A leucine on a short helix of the target, a DUF2635 domain-containing protein, sits at the centre of this site, where side chains from several strands of a 93-residue minibinder close around it. The complex structures and the binding effects judged from them are all computed, not measured.

Target sequence: MFVKPAAGMKIRDPDMKDFLPDEGRDVPDDHLYWVKRLSDKDVELAERPEPKEASPQTEVEVRDQDHAETSAVDDTSTHREGSA

Starting binder: SLNYNFYNFAEREFKARNIKYEVEEDDGDIFLEGISKDGIKVSMMREGSRPNKWSFLLVSKKAEIFQTADLKSPNDAVRMLMKLYDKYKKKLQ

Backbone model:
Amino acid sequence: MFVKPAAGMKIRDPDMKDFLPDEGRDVPDDHLYWVKRLSDKDVELAERPEPKEASPQTEVEVRDQDHAETSAVDDTSTHREGSA
Amino acid sequence: SLNYNFYNFAEREFKARNIKYEVEEDDGDIFLEGISKDGIKVSMMREGSRPNKWSFLLVSKKAEIFQTADLKSPNDAVRMLMKLYDKYKKKLQ
Repeated sequence: MFVKPAAGMKIRDPDMKDFLPDEGRDVPDDHLYWVKRLSDKDVELAERPEPKEASPQTEVEVRDQDHAETSAVDDTSTHREGSA
Repeated sequence: SLNYNFYNFAEREFKARNIKYEVEEDDGDIFLEGISKDGIKVSMMREGSRPNKWSFLLVSKKAEIFQTADLKSPNDAVRMLMKLYDKYKKKLQ
């Protein structure tokens, strides 16, 4: 289960030998220490932060930009990239 | 802290039920956990800041039982854990 400290609480993690981070951590749901922390409302069930998703960069878009270079050269940019 | 009478009592009670157990005591905190031959996990704890407040957990593949109780001694906690084990063993098996 994923849990985080309740507001204003500093919660020891006896397995990691540190303090539970404010964003939370996965902990065993069958371990009495954590069941007790949850029951006493020292921690609360929380939503896992989503891992940073890497946006795929499409090579097709890059090729289209290469092809569009013939078009873009003429309007808002000088030679390629640098126009102001 | 835990004394000779506790260890003798706990050893007898857990052996009678085929439960292997370990106990840790640190700065007034007590944590005991064990596992029966049938795979039932049992545990009890108290925190030194609240020495009469005991928590109990019994877990198997089939069920989870969590209870608290105000108890004056660690021997009373072992007695409560064994009472819970005996009461819920059929549900946990």

That leucine, target Leu32, meets binder Phe31, Ser43, Met45, Leu57 and Phe66. Its helix also presents Tyr33, Val35, Lys36, Arg37, Ser39 and Asp40, and the preceding loop adds Asp29, Asp30 and His31. Each trial makes swaps in the best binder so far, called the template, and is compared with it.

The first trial swaps Phe31 to Tyr, Met44 to Phe, Glu47 to Arg and Phe66 to Met. Phe31, on strand 2, rests against target His31 and Leu32, and Met44 grazes Leu32. Glu47, in a loop, forms a salt bridge with target Arg37 near Asp40, while Phe66, on strand 5, covers Leu32, Val35 and Ser39. The variant is expected to be a weaker binder. It docks differently, with Met66 at target Pro14 and Tyr33 and Arg47 hydrogen-bonded to the Asp29 backbone, perhaps because both the salt bridge and an aromatic anchor are gone.

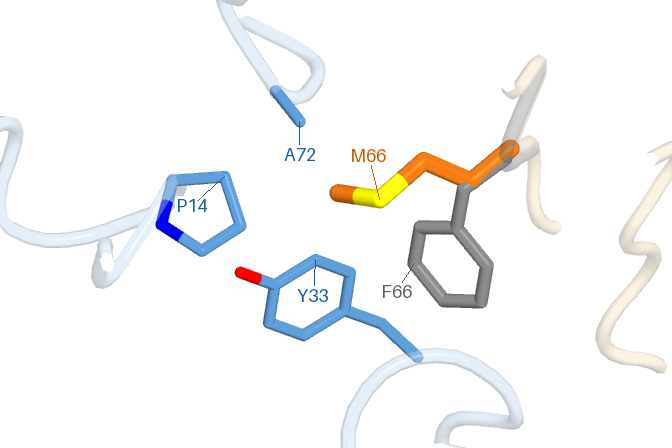
Phe66 to Met, with the old side chain gray, the new one orange, and target Pro14, Tyr33 and Ala72 blue. Each close-up shows one of several predicted models, with close polar atoms joined by dashes; the discussion ignores those that don't recur across predictions.

Phe31 to Asn replaces the ring beside target His31 and Leu32, and Ser55 to Asp alters a strand 4 residue that brushes Leu32 and Lys36. A weaker binder is expected. No reliable docking emerges, but both polar newcomers plausibly make poor neighbours for a leucine.

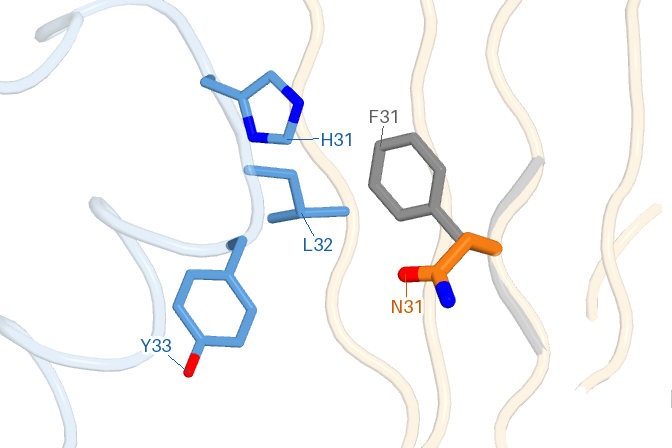
Phe31 to Asn beside target His31, Leu32 and Tyr33.

The next trial combines Phe31 to Tyr, Leu57 to Val, Glu64 to Trp and Phe66 to Leu. Both phenylalanines touch target Leu32; Leu57, on strand 4, spans Asp30, His31, Leu32 and Val35; Glu64, on strand 5, skims Asp29 and Val35. This is expected to be a much weaker binder, and its placement is uncertain. Shrinking positions 57 and 66 together may leave target Leu32 and Val35 poorly covered.

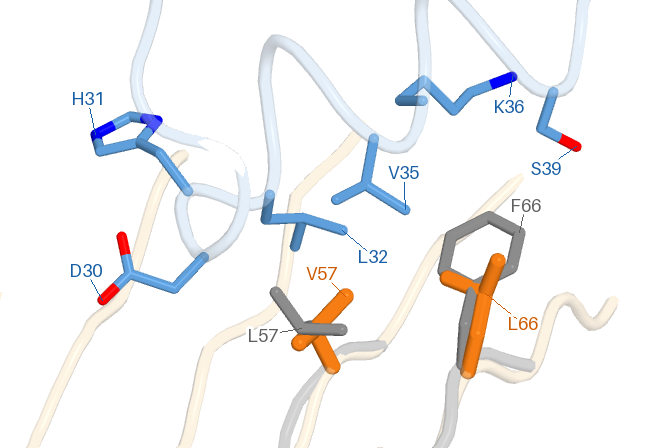
Phe66 to Leu and Leu57 to Val around target Leu32 and Val35.

Ser43 to Ala removes a strand 3 hydroxyl next to target Leu32, while Glu47 to Arg reverses the charge facing Arg37. The pair is expected to give a weaker binder. Repulsion between the arginines is a reasonable guess, though there is no dependable model to check it against.

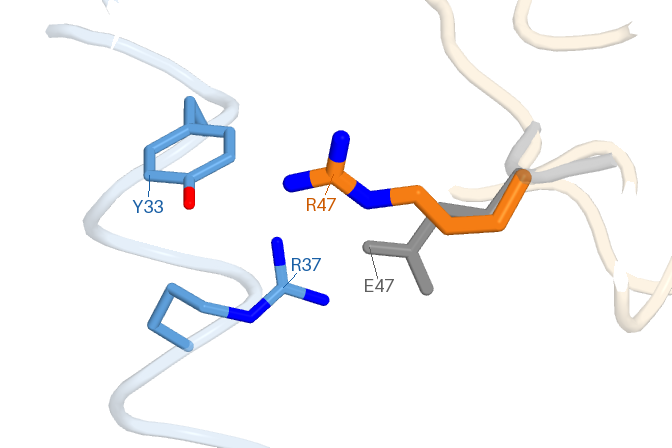
Glu47 to Arg near target Tyr33 and Arg37.

Phe31 to His and Ser43 to Asp both change residues that touch target Leu32. The expectation is a weaker binder, with unresolved contacts. Burying a carboxylate against leucine usually costs energy, and histidine offers a less hydrophobic face than phenylalanine, so either could contribute.

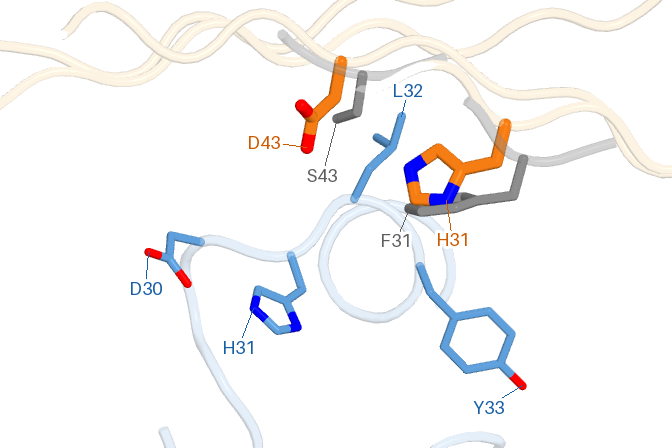
Phe31 to His and Ser43 to Asp with target Asp30, His31, Leu32 and Tyr33.

Phe31 to Met comes with Leu57 to Arg, replacing two side chains that share target His31 and Leu32. This design is expected to be a far weaker binder and cannot be placed with confidence. A likely cause is arginine's charge within the hydrophobic patch, although the trial does not separate the swaps.

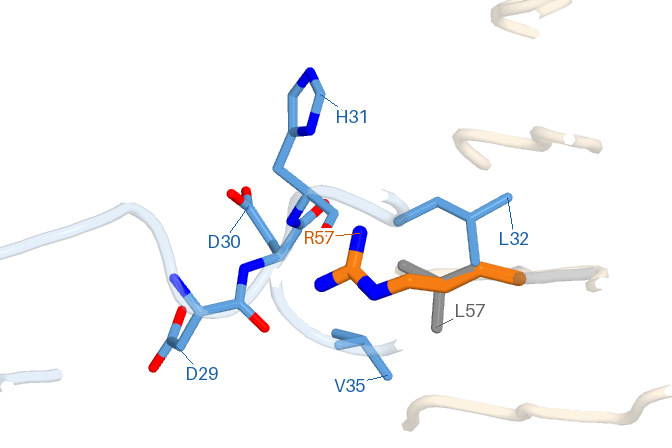
Leu57 to Arg beside target Asp30, His31, Leu32 and Val35.

Met45 to Tyr changes the strand 3 residue lying along target Leu32, Tyr33 and Lys36, and Phe66 to Met changes the cover over Leu32, Val35 and Ser39. A much weaker binder is expected, with no settled geometry. Trading a flexible chain for a ring, and a ring for a flexible chain, may spoil the fit to the helix.

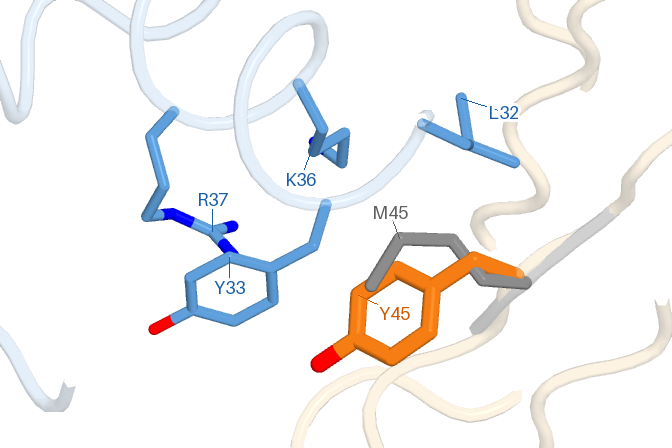
Met45 to Tyr among target Leu32, Tyr33, Lys36 and Arg37.

Met45 to Tyr, again at the contact with target Leu32, Tyr33 and Lys36, is now paired with Arg12 to Glu, at a helix 1 position with no lasting target contact. The result is expected to be a weaker binder. Its docking is unclear, but suspicion falls on the tyrosine, the only change at the interface.

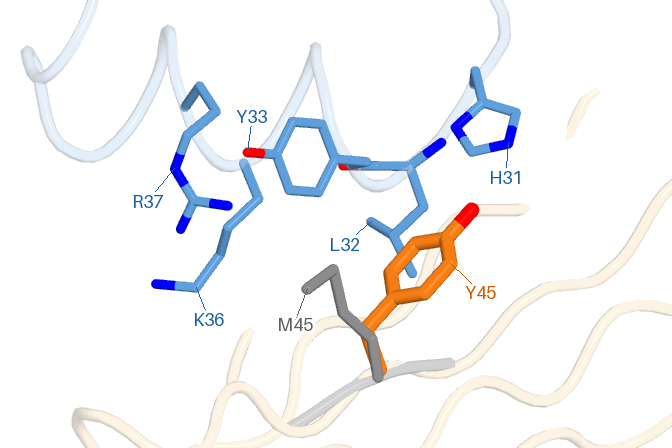
Met45 to Tyr with target His31, Leu32, Tyr33 and Lys36.

Ser43 to Leu, Met45 to Phe, Ser55 to Asp and Leu57 to Ile rework strands 3 and 4. All the old residues touch target Leu32, Ser55 only lightly. Together the swaps are expected to make a far weaker binder. No trustworthy complex results; added bulk, altered branching and a new charge could each disturb the leucine's seat.

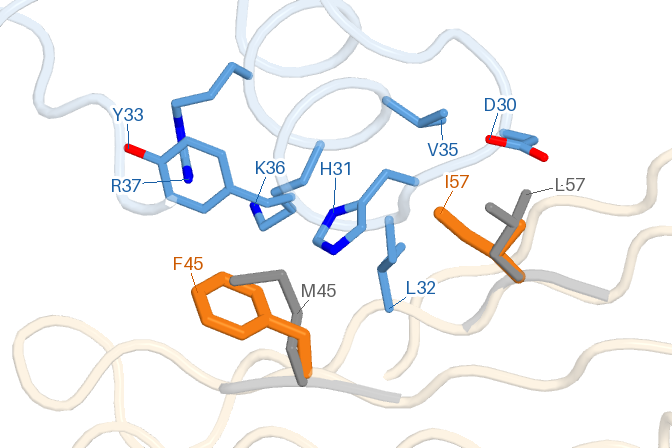
Leu57 to Ile and Met45 to Phe around target Leu32, Tyr33, Val35 and Lys36.

Phe31 to Met and Glu64 to Met replace the ring against target His31 and Leu32 and the acid skimming Asp29 and Val35. This variant is expected to be a much stronger binder, and it becomes the template. Met31 lies against target Tyr33, and Met64 against Asp30. Flexible chains may follow the surface better, and losing Glu64 may ease repulsion from the acidic loop, but neither swap is tested alone. The result also points to Arg57 as the trouble in the earlier Met31 variant.

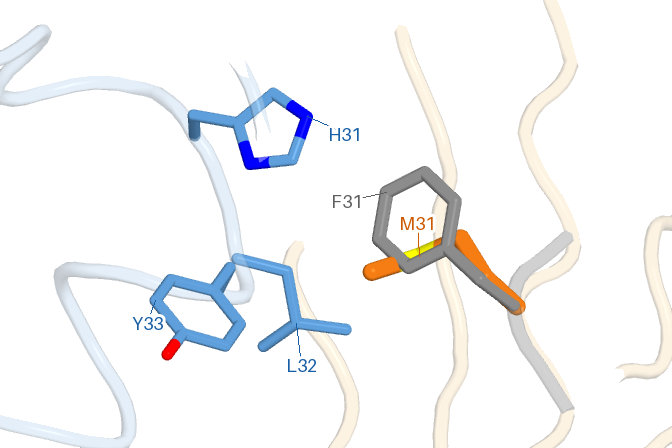
Phe31 to Met beside target His31, Leu32 and Tyr33.

With both methionines carried forward, the swaps are Glu33 to Thr, Met45 to Trp, Ser55 to Trp and Phe66 to His. Glu33 just reaches target His31, Ser55 brushes Leu32 and Lys36, and Met45 and Phe66 flank Leu32. A much weaker binder is expected. The contacts cannot be read reliably, but two tryptophans may crowd the helix out.

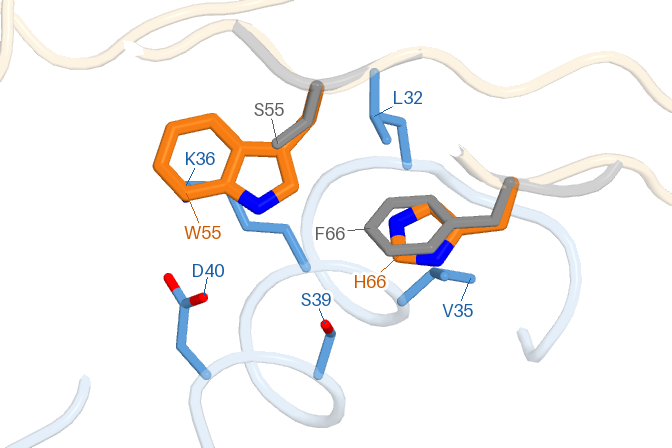
Phe66 to His and Ser55 to Trp near target Leu32, Val35, Lys36 and Ser39.

Next come Asp26 to Glu, Glu47 to Asp, Leu57 to Tyr and Ala69 to Val. In this template Glu47 leans on target Lys36 and pairs with Arg37, Leu57 touches His31, Leu32 and Val35, and the other two make no regular contact. The design is expected to be a far weaker binder. Tyr57 adds a hydrogen bond to the target Asp29 backbone and binder Arg50 gains salt bridges, but Met64 leaves target Asp30, and Asp47, still paired with Arg37, nears Asp42 as well as Asp40. The larger ring may unsettle the packing, though the contacts do not clearly explain so large a loss.

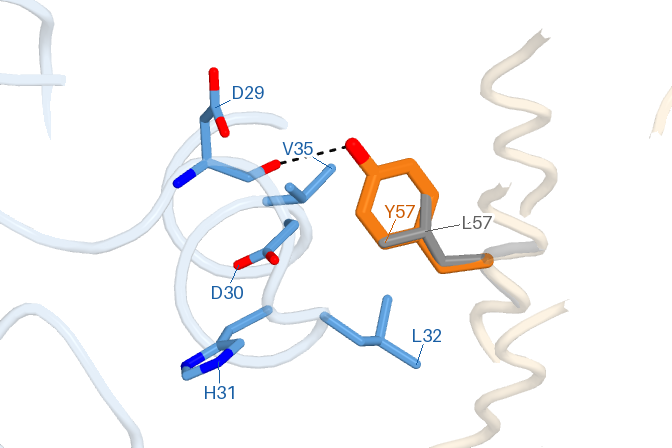
Leu57 to Tyr with target Asp29, Asp30, His31, Leu32 and Val35.

Ser43 to Trp and Met44 to Trp, at positions that respectively touch and graze target Leu32, join Val59 to His, beside Asp30, and Phe66 to Asn, over Leu32, Val35 and Ser39. The expected outcome is a much weaker binder, without a clear docking. Tryptophan probably overfills the serine's space, while asparagine gives up a broad hydrophobic face.

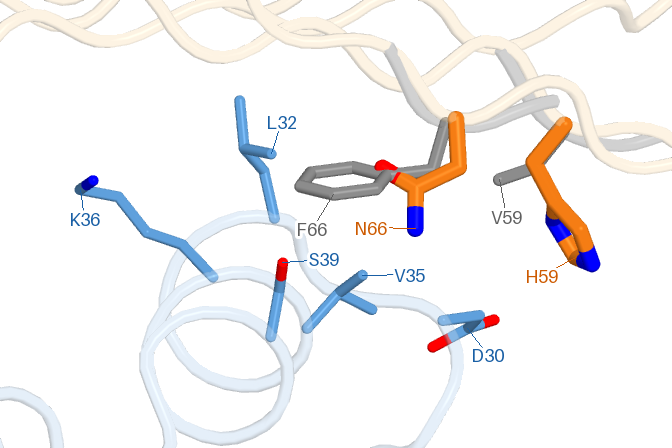
Phe66 to Asn and Val59 to His near target Asp30, Leu32, Val35 and Ser39.

Glu33 to Asn alters a faint contact with target His31, and Phe66 to Leu replaces the ring across Leu32, Val35 and Ser39. This is expected to be a weaker binder. The binder shifts, Asn33 makes no lasting contact, and Leu66 keeps only target Val35. Hydrophobicity alone seems insufficient at position 66, where the ring's reach probably matters.

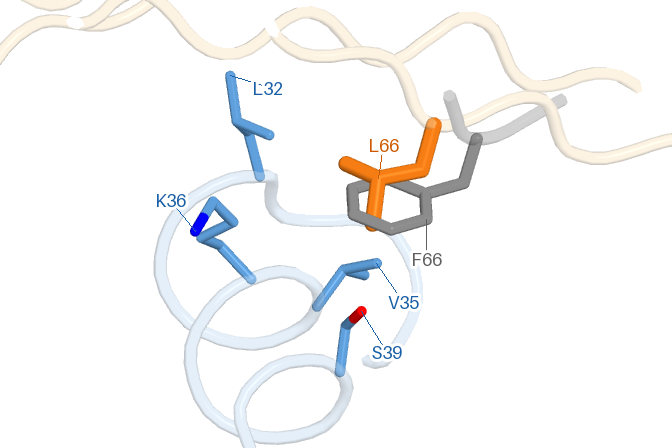
Phe66 to Leu facing target Leu32, Val35, Lys36 and Ser39.

Glu13 to Met and Phe14 to Leu in helix 1 accompany the loop swaps Glu47 to Asp and Arg50 to Glu. Only Glu47 steadily engages the target, at Lys36 and Arg37 and close to Asp40. A stronger binder is expected, and all four swaps enter the template. Asp47 forms salt bridges with both target Lys36 and Arg37, and Met31 gains Leu32, although Asp47 and Glu50 both lie near the like charge of Asp40. The added bridge may help, but Asp47 also appeared in the Tyr57 variant and cannot take sole credit.

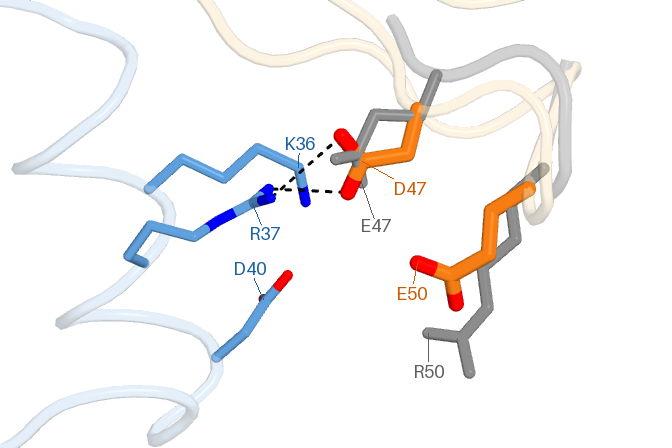
Glu47 to Asp and Arg50 to Glu beside target Lys36, Arg37 and Asp40.

The following trial swaps Lys41 to His, Met44 to Tyr, Glu50 to Gln and Lys53 to Leu. In the current template Lys41 forms a salt bridge with target Asp30, and Lys53 forms one with Asp40 while sitting near Lys36; Met44 grazes Leu32 and Glu50 neighbours Asp40. The variant is expected to be a much weaker binder. Both bridges vanish, along with binder Glu33's hydrogen bond to target His31 and Met31's contact with Leu32. These losses apparently outweigh any relief from like charges.

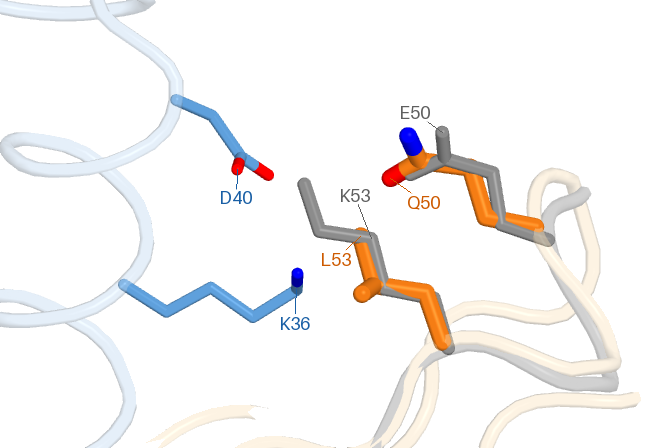
Glu50 to Gln and Lys53 to Leu near target Lys36 and Asp40.

Lys53 to Glu reverses the charge paired with target Asp40, and Ser55 to Trp enlarges the residue brushing Leu32 and Lys36. A far weaker binder is expected. Glu53 disengages and Trp55 presses on target Leu32, Lys36 and Ser39, while the binder moves, taking Leu57 off Val35, Phe66 off Ser39 and Met31 off Leu32. The tryptophan may act as a wedge, compounding the lost bridge.

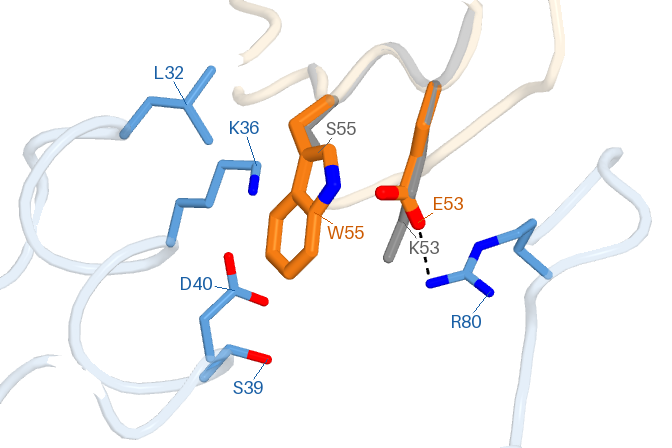
Ser55 to Trp and Lys53 to Glu with target Leu32, Lys36, Ser39 and Asp40.

Met45 to Trp and Ser55 to Tyr put rings where methionine lines target Leu32, Tyr33 and Lys36 and serine lightly meets Leu32 and Lys36. The pair is expected to yield a much weaker binder. Its position is uncertain, but crowding would fit the other trials with aromatics at these sites.

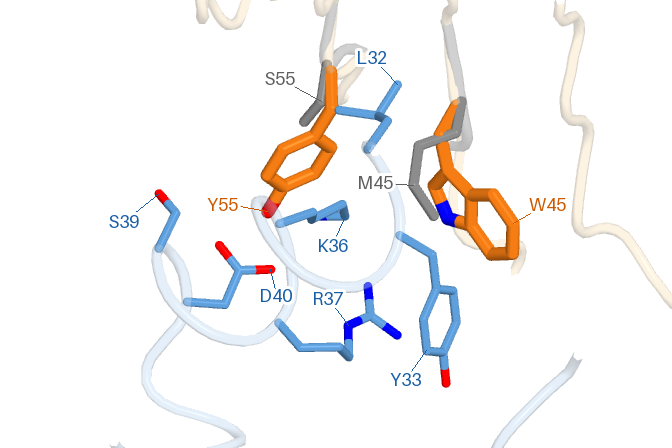
Met45 to Trp and Ser55 to Tyr around target Leu32, Tyr33 and Lys36.

Glu33 to Thr, Lys41 to His, Asp47 to Trp and Phe66 to His replace, in turn, the partners of target His31, of Asp30, of Lys36 and Arg37, and of Leu32, Val35 and Ser39. This design is expected to be a far weaker binder. In a shifted complex, Trp47 lies across target Tyr33, Lys36 and Arg37 and hydrogen-bonds to Asp40, but Thr33 and His41 lose their hold and His66 retains only Val35. The new packing seems unable to repay the lost salt bridges and hydrophobic cover.

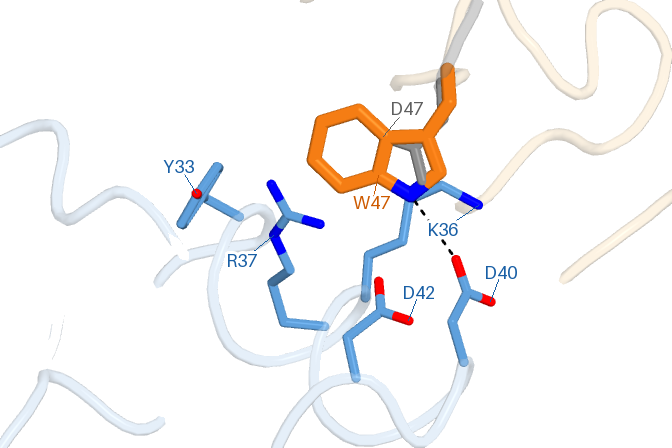
Asp47 to Trp among target Tyr33, Lys36, Arg37 and Asp40.

The best design overall carries Glu13 to Met, Phe14 to Leu, Phe31 to Met, Glu47 to Asp, Arg50 to Glu and Glu64 to Met. It is expected to be a much stronger binder than the start, and its interface is modelled with confidence.

Final binder: SLNYNFYNFAERMLKARNIKYEVEEDDGDIMLEGISKDGIKVSMMRDGSEPNKWSFLLVSKKAMIFQTADLKSPNDAVRMLMKLYDKYKKKLQ

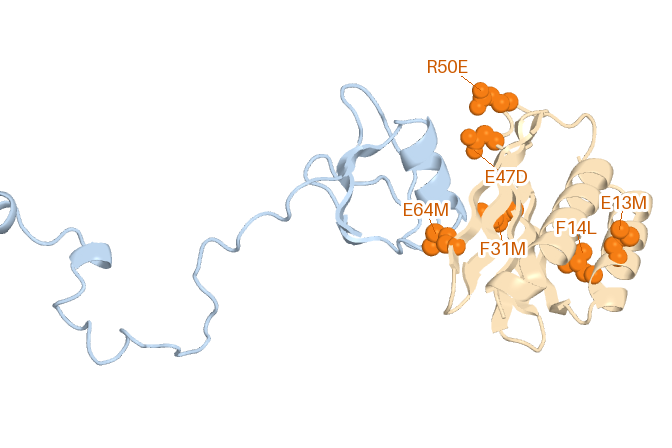
The whole final complex, with the target pale blue, the binder pale orange and the side chains that differ from the start as orange spheres.

The predictions favor a close-fitting, largely hydrophobic seat for target Leu32, Tyr33 and Val35. On the binder, that means flexible methionines at 31 and 45, leucine at 57, a full phenyl ring at 66 and small serines at 43 and 55. Around the seat they favor an uncharged methionine at 64 beside the acidic loop, and complementary polar partners: Lys41 for target Asp30, Glu33 for His31, Asp47 for Lys36 and Arg37, and Lys53 for Asp40.

They disfavor charged or strongly polar side chains around target Leu32, aromatic bulk at binder positions 43, 45, 55 and 57, smaller residues at 66, and removal or reversal of the surrounding salt bridges. Because every trial changes several residues, these preferences are inferred from combinations. Across them, new contacts are not predicted to pay when they come with a shift of the binder on the target helix.